# Designing a minibinder for a polymer-forming cytoskeletal protein

The target, a polymer-forming cytoskeletal protein from Acetobacteraceae: MPGAPRQAGPERRTLVVGRGISVQGTVQDAERLVVEGTVESSMIQATELSVTQGGVFRGGIEVEDAEVGGTIDGTLTVNGSLTIRATGRLIGKAKCRRLKVEDGGQITGQLEMITDGAARPGLSEGAKASEKKEAAAS

The starting binder: SPRLTLQFFPDGKLLVTPIRDGKTRRILLDRRSPNRKRTQRRIARLLRENGYRIVFYEDGTFEAEPLN

Here is the predicted structure of the unmutated complex.
């Protein structure tokens, strides 16, 4: 049993804003942003966003995936999966492709679901094409 | 291309509006209504007609995603 390889190679650029820390400005080149404290920014681009319970993000952010256990107030674009945990709150506007809202999670405002028109077909296989909605009819 | 807008109100009401070519149909879900389960089924049908799958769980959790 080897110790799990410590990834010493190219590393994800991760910014953690810890509790009690307040940041106002722009973040660049972060792949993953973890907000335990407070962040205010007009626009951040990253790959992953995690706002933990007690954390606050205000402003705009675009990511591939997001998990919200704290508060987001502003505009959030998630090109993949957005999860609002039971402790999470999202106020304002959001876009996402896939949405999960756990019981207790709150959204106030408007959310637009994204589709790229040529969505991956793998998922449609399970849809059963129940479009045979009543084959008997014809 | 079709779009889906969800409007969330502070007390948990949800207005579901699929939009296609400027045409819309809106369904309001009030989780406190005795008709909530019937309304959820109507929403699921409407979304499926518009390329989306939605699942409502008994505890108020829900998930939505494109069918494709």
């Amino acid at each position: 049993m080897p110790g799990a390889p410590r990834q010493a190679g190219p590393e994800r650029r991760t910014l953690v804003v810890g509790r009690g820390i307040s940041v106002q400005g722009t973040v660049q080149d972060a792949e993953r942003l973890v907000v335990e404290g407070t962040v205010e920014s007009s626009m951040i681009q990253a790959t992953e966003l995690s706002v933990t319970q007690g954390g606050v993000f205000r402003g705009g952010i675009e990511v591939e995936d997001a998990e919200v256990g704290g508060t987001i107030d502003g505009t959030l674009t998630v090109n993949g999966s957005l999860t609002i945990r039971a402790t999470g709150r999202l106020i304002g506007k959001a876009k996402c492709r896939r949405l999960k809202v756990e019981d207790g999670g709150q959204i106030t405002g408007q959310l637009e679901m994204i589709t790229d028109g040529a969505a991956r077909p793998g998922l449609s296989e399970g849809a059963k094409a129940s479009e045979k909605k009543e084959a008997a009819a014809s | 291309s079709p779009r889906l807008t969800l409007q969330f109100f502070p007390d948990g009401k949800l207005l579901v509006t699929p939009i296609r070519d400027g045409k819309t149909r809106r369904i309001l879900l009030d989780r406190r209504s005795p008709n909530r389960k019937r309304t959820q089924r109507r929403i699921a049908r409407l979304l499926r007609e518009n390329g989306y799958r939605i699942v409502f769980y008994e505890d108020g959790t829900f998930e939505a995603e494109p069918l494709n």

Every structure and outcome here comes from computation, and none from measurement.

1. What verdict describes the predicted effect of A64D on binding? Decline, and a steep one. A64, in the binder's fifth strand, shares a backbone hydrogen bond with target L99 and rests against target M113. With aspartate there, the binder cannot be placed reliably, probably because a charge is costly to bury among these hydrophobic residues. The starting design remains the baseline.

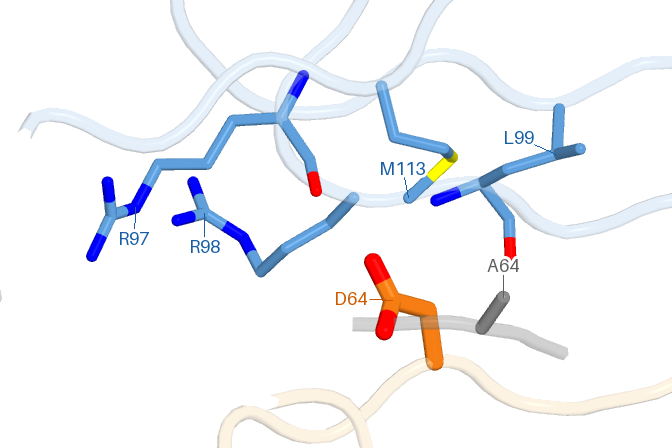
A64D is overlaid on the earlier pose, with the old side chain gray, the new one orange, and target R97, R98, L99 and M113 blue. These views use one predicted model apiece and draw its polar contacts as dashes; some don't hold up in repeat predictions, and the text doesn't count them.

2. Does P10Q improve binding to the target? Yes, an improvement is predicted. Proline in this binder loop lies against target T108, and so does glutamine, while elsewhere binder P66 gains a contact with target T115. A more flexible loop may help, but the local contacts do not explain the gain. P10Q joins the baseline.

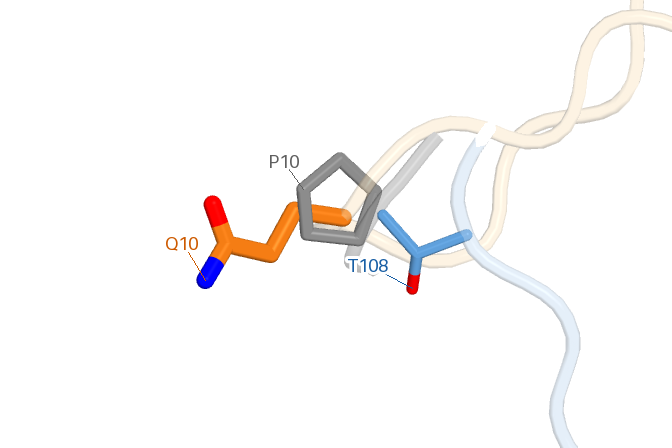
P10Q appears beside target T108, with the old binder overlaid on the new pose.

3. Is R3L expected to enhance affinity or reduce it? Neither, by the prediction. R3, in the binder's first strand, forms a salt bridge with target E112. Leucine trades it for contact with target T115, which binder P66 no longer touches. Either the bridge contributes little or the new packing makes up for it. The baseline keeps arginine.

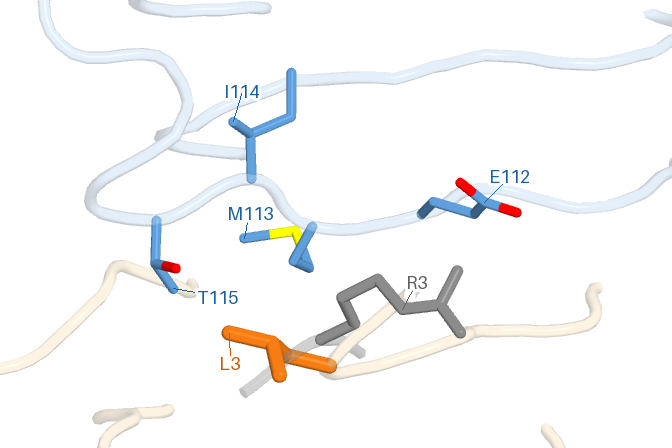
R3L is shown with target E112, M113, I114 and T115.

4. How, do R53K and E63K together change binding? They sharply erode it in the model. Binder position 53, in the fourth strand, makes no lasting target contact with either side chain. Position 63, in the fifth, still lies against target K100, but the binder shifts. Replacing a negative charge with a positive one beside that lysine plausibly causes repulsion, though the pair leaves the cause uncertain. Neither mutation is kept.

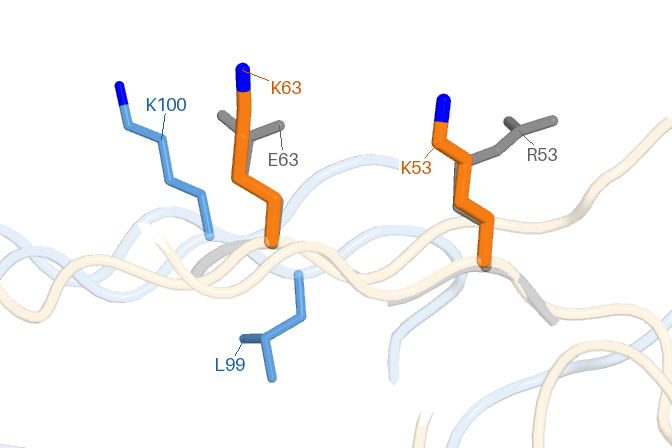
E63K and R53K are shown with target L99 and K100, with the old binder overlaid on the new pose.

5. In your opinion, does R53L push affinity up or down? In neither direction, the prediction suggests. Like arginine, leucine at this binder position has no stable contact with the target. That tolerance hints that E63K is the harmful half of the previous candidate. The baseline is unchanged.

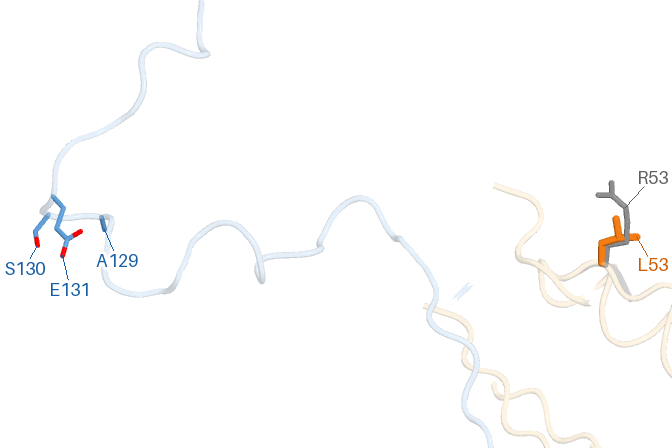
R53L is shown with target A129, S130 and E131.

6. Would ordering L6H with F62P give us a better binder? No, it is predicted to be far worse. Binder L6 hydrogen-bonds to target L111, backbone to backbone, and also packs against it. Binder F62 pairs likewise with target V101 and covers both V101 and L99. The candidate has no dependable docked position. Proline lacks the amide hydrogen used in strand pairing, and histidine brings polarity to a greasy site, so either could be responsible. Both are dropped.

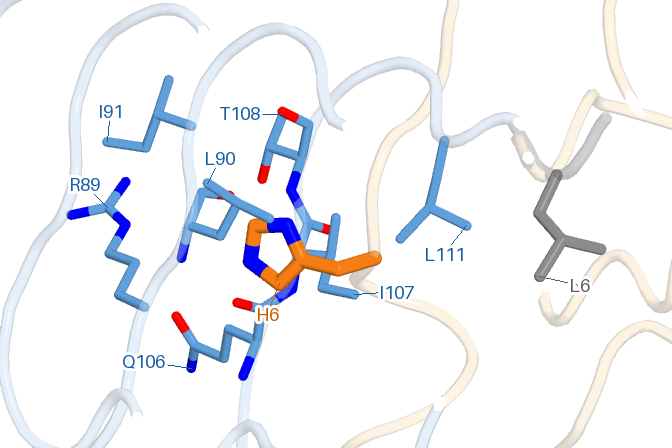
L6H is overlaid on the earlier pose, among target residues including I91, I107 and L111.

7. Which verdict sums up the computed effect of S1Q with A64F? Decline, by a wide margin. Binder S1 only grazes target T115, and glutamine makes no lasting contact. F64 keeps the backbone bond to target L99 and touches L99 as well as M113, while binder P66 loses target T115. Since aspartate also fares badly at position 64, the site probably suits a small nonpolar side chain, although A64F is not tested alone. The baseline stands.

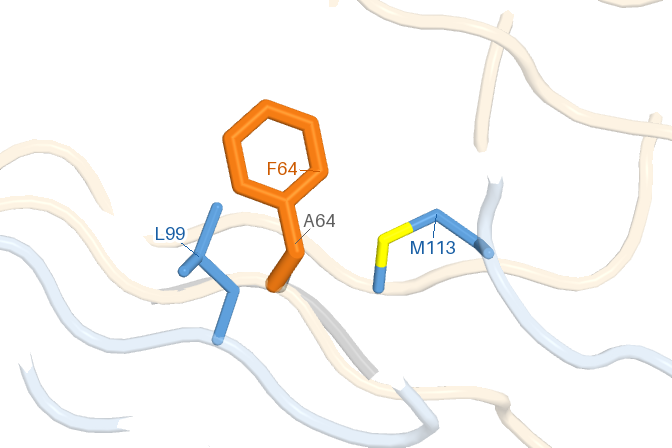
A64F appears with target L99 and M113, with the old binder overlaid on the new pose.

8. Is the candidate carrying L4F and L67Y an improvement? No, a large regression is predicted. In the binder's first strand, phenylalanine retains leucine's backbone bond and packing with target M113, and loop position 67 has no steady partner before or after. Binder Y52 moves its hydrogen bond from the backbone of target M113 to that of I114, and binder P66 loses target T115. The larger ring may crowd this end of the interface, but the two mutations cannot be separated. Neither is retained.

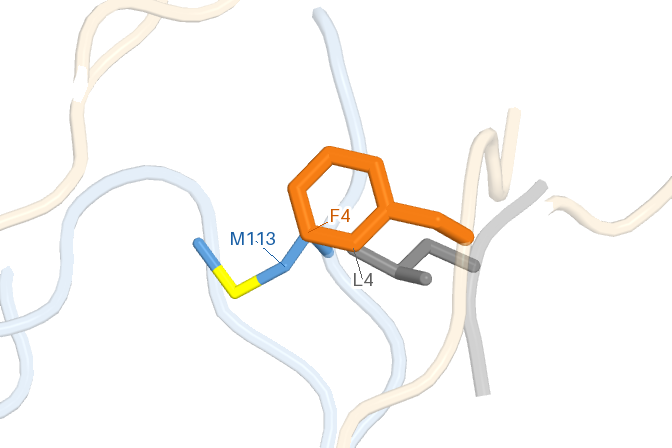
L4F is shown beside target M113.

9. Should we expect T61K with E65Y to enhance affinity or reduce it? The expectation is a large reduction. Both sit in the binder's fifth strand. T61 touches target K100 and E102 and hydrogen-bonds to the backbone of target D103, whereas lysine keeps only the E102 contact. Tyrosine at 65 still lies against target R98, but without glutamate's complementary charge. Binder P66 also loses target T115. Any of these losses could matter, and the baseline stays.

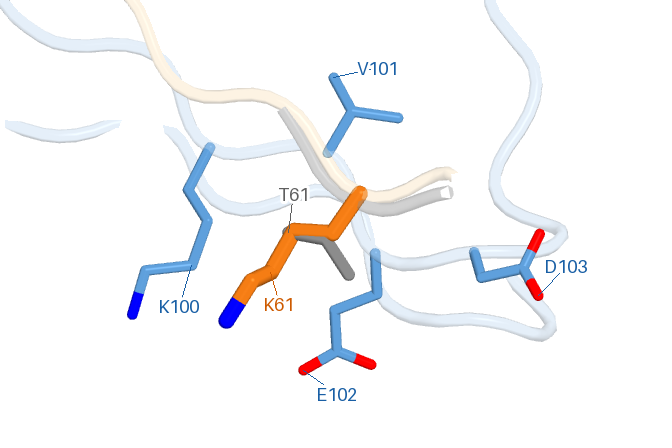
T61K is shown with target K100, V101, E102 and D103.

10. What, briefly, does L4R do to binding? It severely weakens it, according to the model. Binder L4 pairs with the backbone of target M113 and nestles against that residue, but with arginine no convincing complex emerges. This lone mutation suggests that a long, charged side chain is a poor partner for the hydrophobic methionine. Leucine stays.

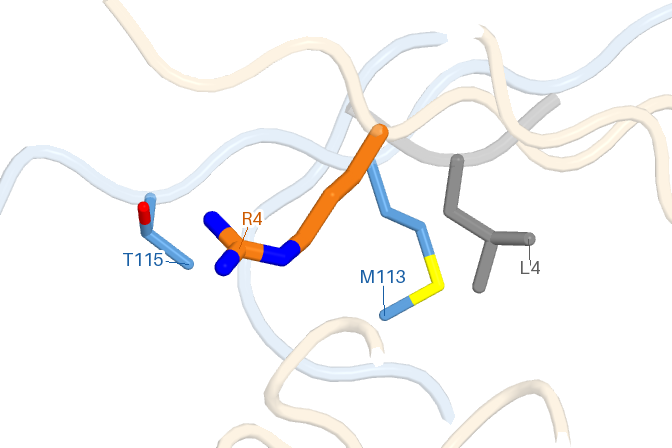
L4R is overlaid on the earlier pose, beside target M113 and T115.

11. Which way would you say R3E and Y57R together move affinity? Far down, in the prediction. Binder position 3 loses its salt bridge to target E112 and merely brushes target M113, and the binder changes position. Residue 57, in its fourth strand, has no regular target contact in either form. Leucine gives up the same bridge harmlessly, so repulsion between the glutamates, or an effect of Y57R on the binder's fold, seems a likelier cause. Both are discarded.

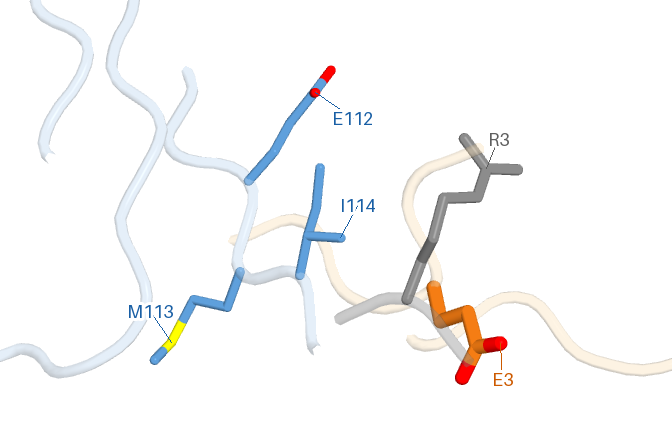
R3E is shown with target E112, M113 and I114.

12. What is the predicted consequence of T5F with Q10P? Improvement. T5, in the binder's first strand, touches target Q110, and phenylalanine spans both Q110 and E112. The restored proline still meets target T108, while binder Y52 loses its hydrogen bond to target M113. This candidate differs from the start only by T5F, so phenylalanine earns the credit for the gain over that design. Its ring probably covers the nonpolar stems of the two polar side chains. This becomes the baseline.

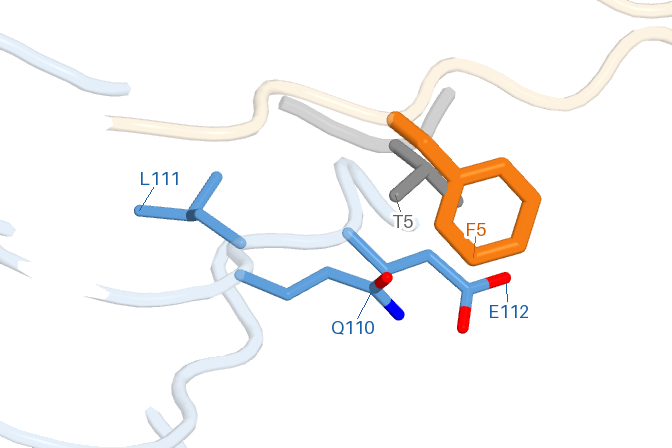
T5F is shown with target Q110, L111 and E112.

13. Do L4V and Y52W together improve binding? No, the model gives a regression. Valine at binder position 4 keeps the backbone bond to target M113 but no longer packs against it. In the fourth strand, tryptophan reaches target M113, I114 and T115, where tyrosine touches only T115. The broader contact may fail to replace leucine's fit, or the bulky ring may carry its own cost. Neither mutation goes forward.

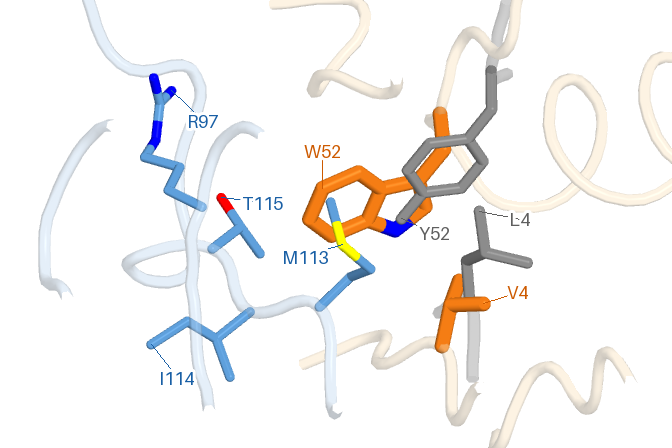
Y52W and L4V are shown with target R97, M113, I114 and T115.

14. Is L6V likely to raise affinity or lower it? It is expected to lower it greatly. The binder keeps its backbone bond to target L111 but loses the packing there and shifts. Two gains do not compensate: a hydrogen bond from binder Y52 to target M113, and a salt bridge from binder E63 to target K100. Valine suits strands, but is probably too short to reach the target's hydrophobic surface from here. The baseline keeps leucine.

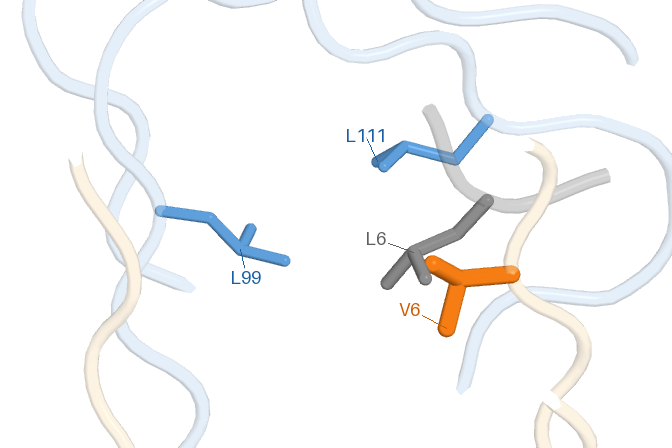
L6V is shown with target L99 and L111.

15. How do F8V and P18V together alter binding? They boost it, by the prediction. F8, in the binder's first strand, touches target I107 and pairs with the backbone of target G109. Valine pairs with I107 instead and touches both Q106 and I107. As the binder shifts, its P10 also reaches target Q106, and its L6 packs against target M113 in place of L111. The smaller side chain may let the strand settle better, although P18V, in the second strand and without steady target contact, could help by stabilizing the fold. Both enter the baseline.

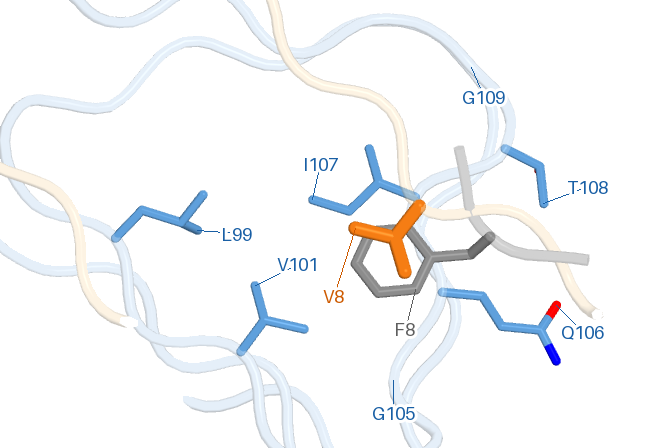
F8V is shown among target residues including Q106, I107 and G109.

16. Would ordering L6E with F62Y get us a better binder than the baseline? No, a worse one is predicted. Glutamate at binder position 6 preserves the backbone bond to target L111 and the contact with target M113. Tyrosine at 62 preserves both interactions with target V101 and adds target L99. The contacts alone do not explain the decline, but burying a carboxylate or a hydroxyl against hydrophobic residues may be costly. Neither mutation is kept.

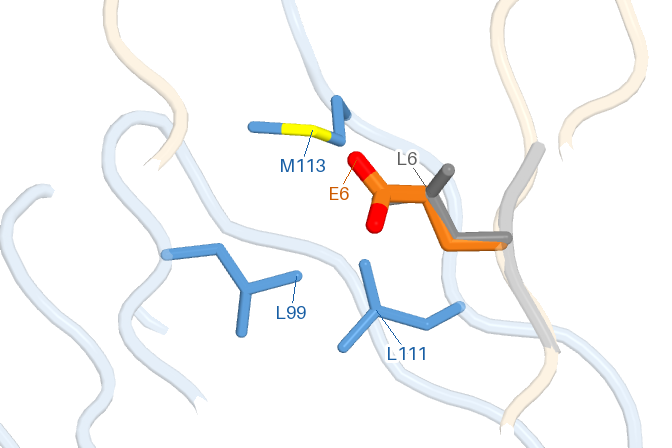
L6E is shown with target L99, L111 and M113.

The best design is candidate 15, which carries T5F, F8V and P18V and is predicted to bind far better than the start: SPRLFLQVFPDGKLLVTVIRDGKTRRILLDRRSPNRKRTQRRIARLLRENGYRIVFYEDGTFEAEPLN

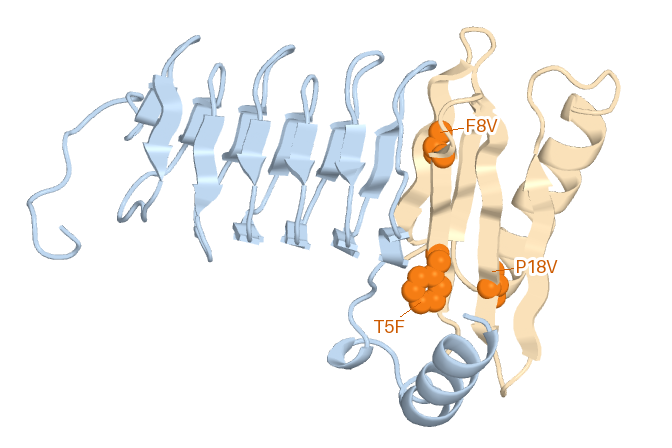
The final complex shows the target in pale blue and the binder in pale orange, with side chains that differ from the start as orange spheres.

What, then, does this target want from a binder? The predictions favor two strands that pair with its backbone: binder positions 4, 6 and 8 with target M113, L111 and I107, and binder positions 62 and 64 with target V101 and L99. These positions do best with nonpolar side chains of fitting size, namely leucine at 4 and 6, phenylalanine at 62, alanine at 64, and valine at 8 when accompanied by valine at 18. An aromatic ring at binder position 5 is favored across target Q110 and E112. On the weaker evidence of paired mutations, the predictions also favor keeping binder T61, along with the glutamates at 63 and 65 that face target K100 and R98.

Binder positions 3 and 53 tolerate leucine. The predictions argue against charge at 4 or 64 and a shorter side chain at 6. Less certainly, they disfavor extra bulk at 4 or 64, polarity at 6, proline in a pairing strand, and like charges facing each other across the interface.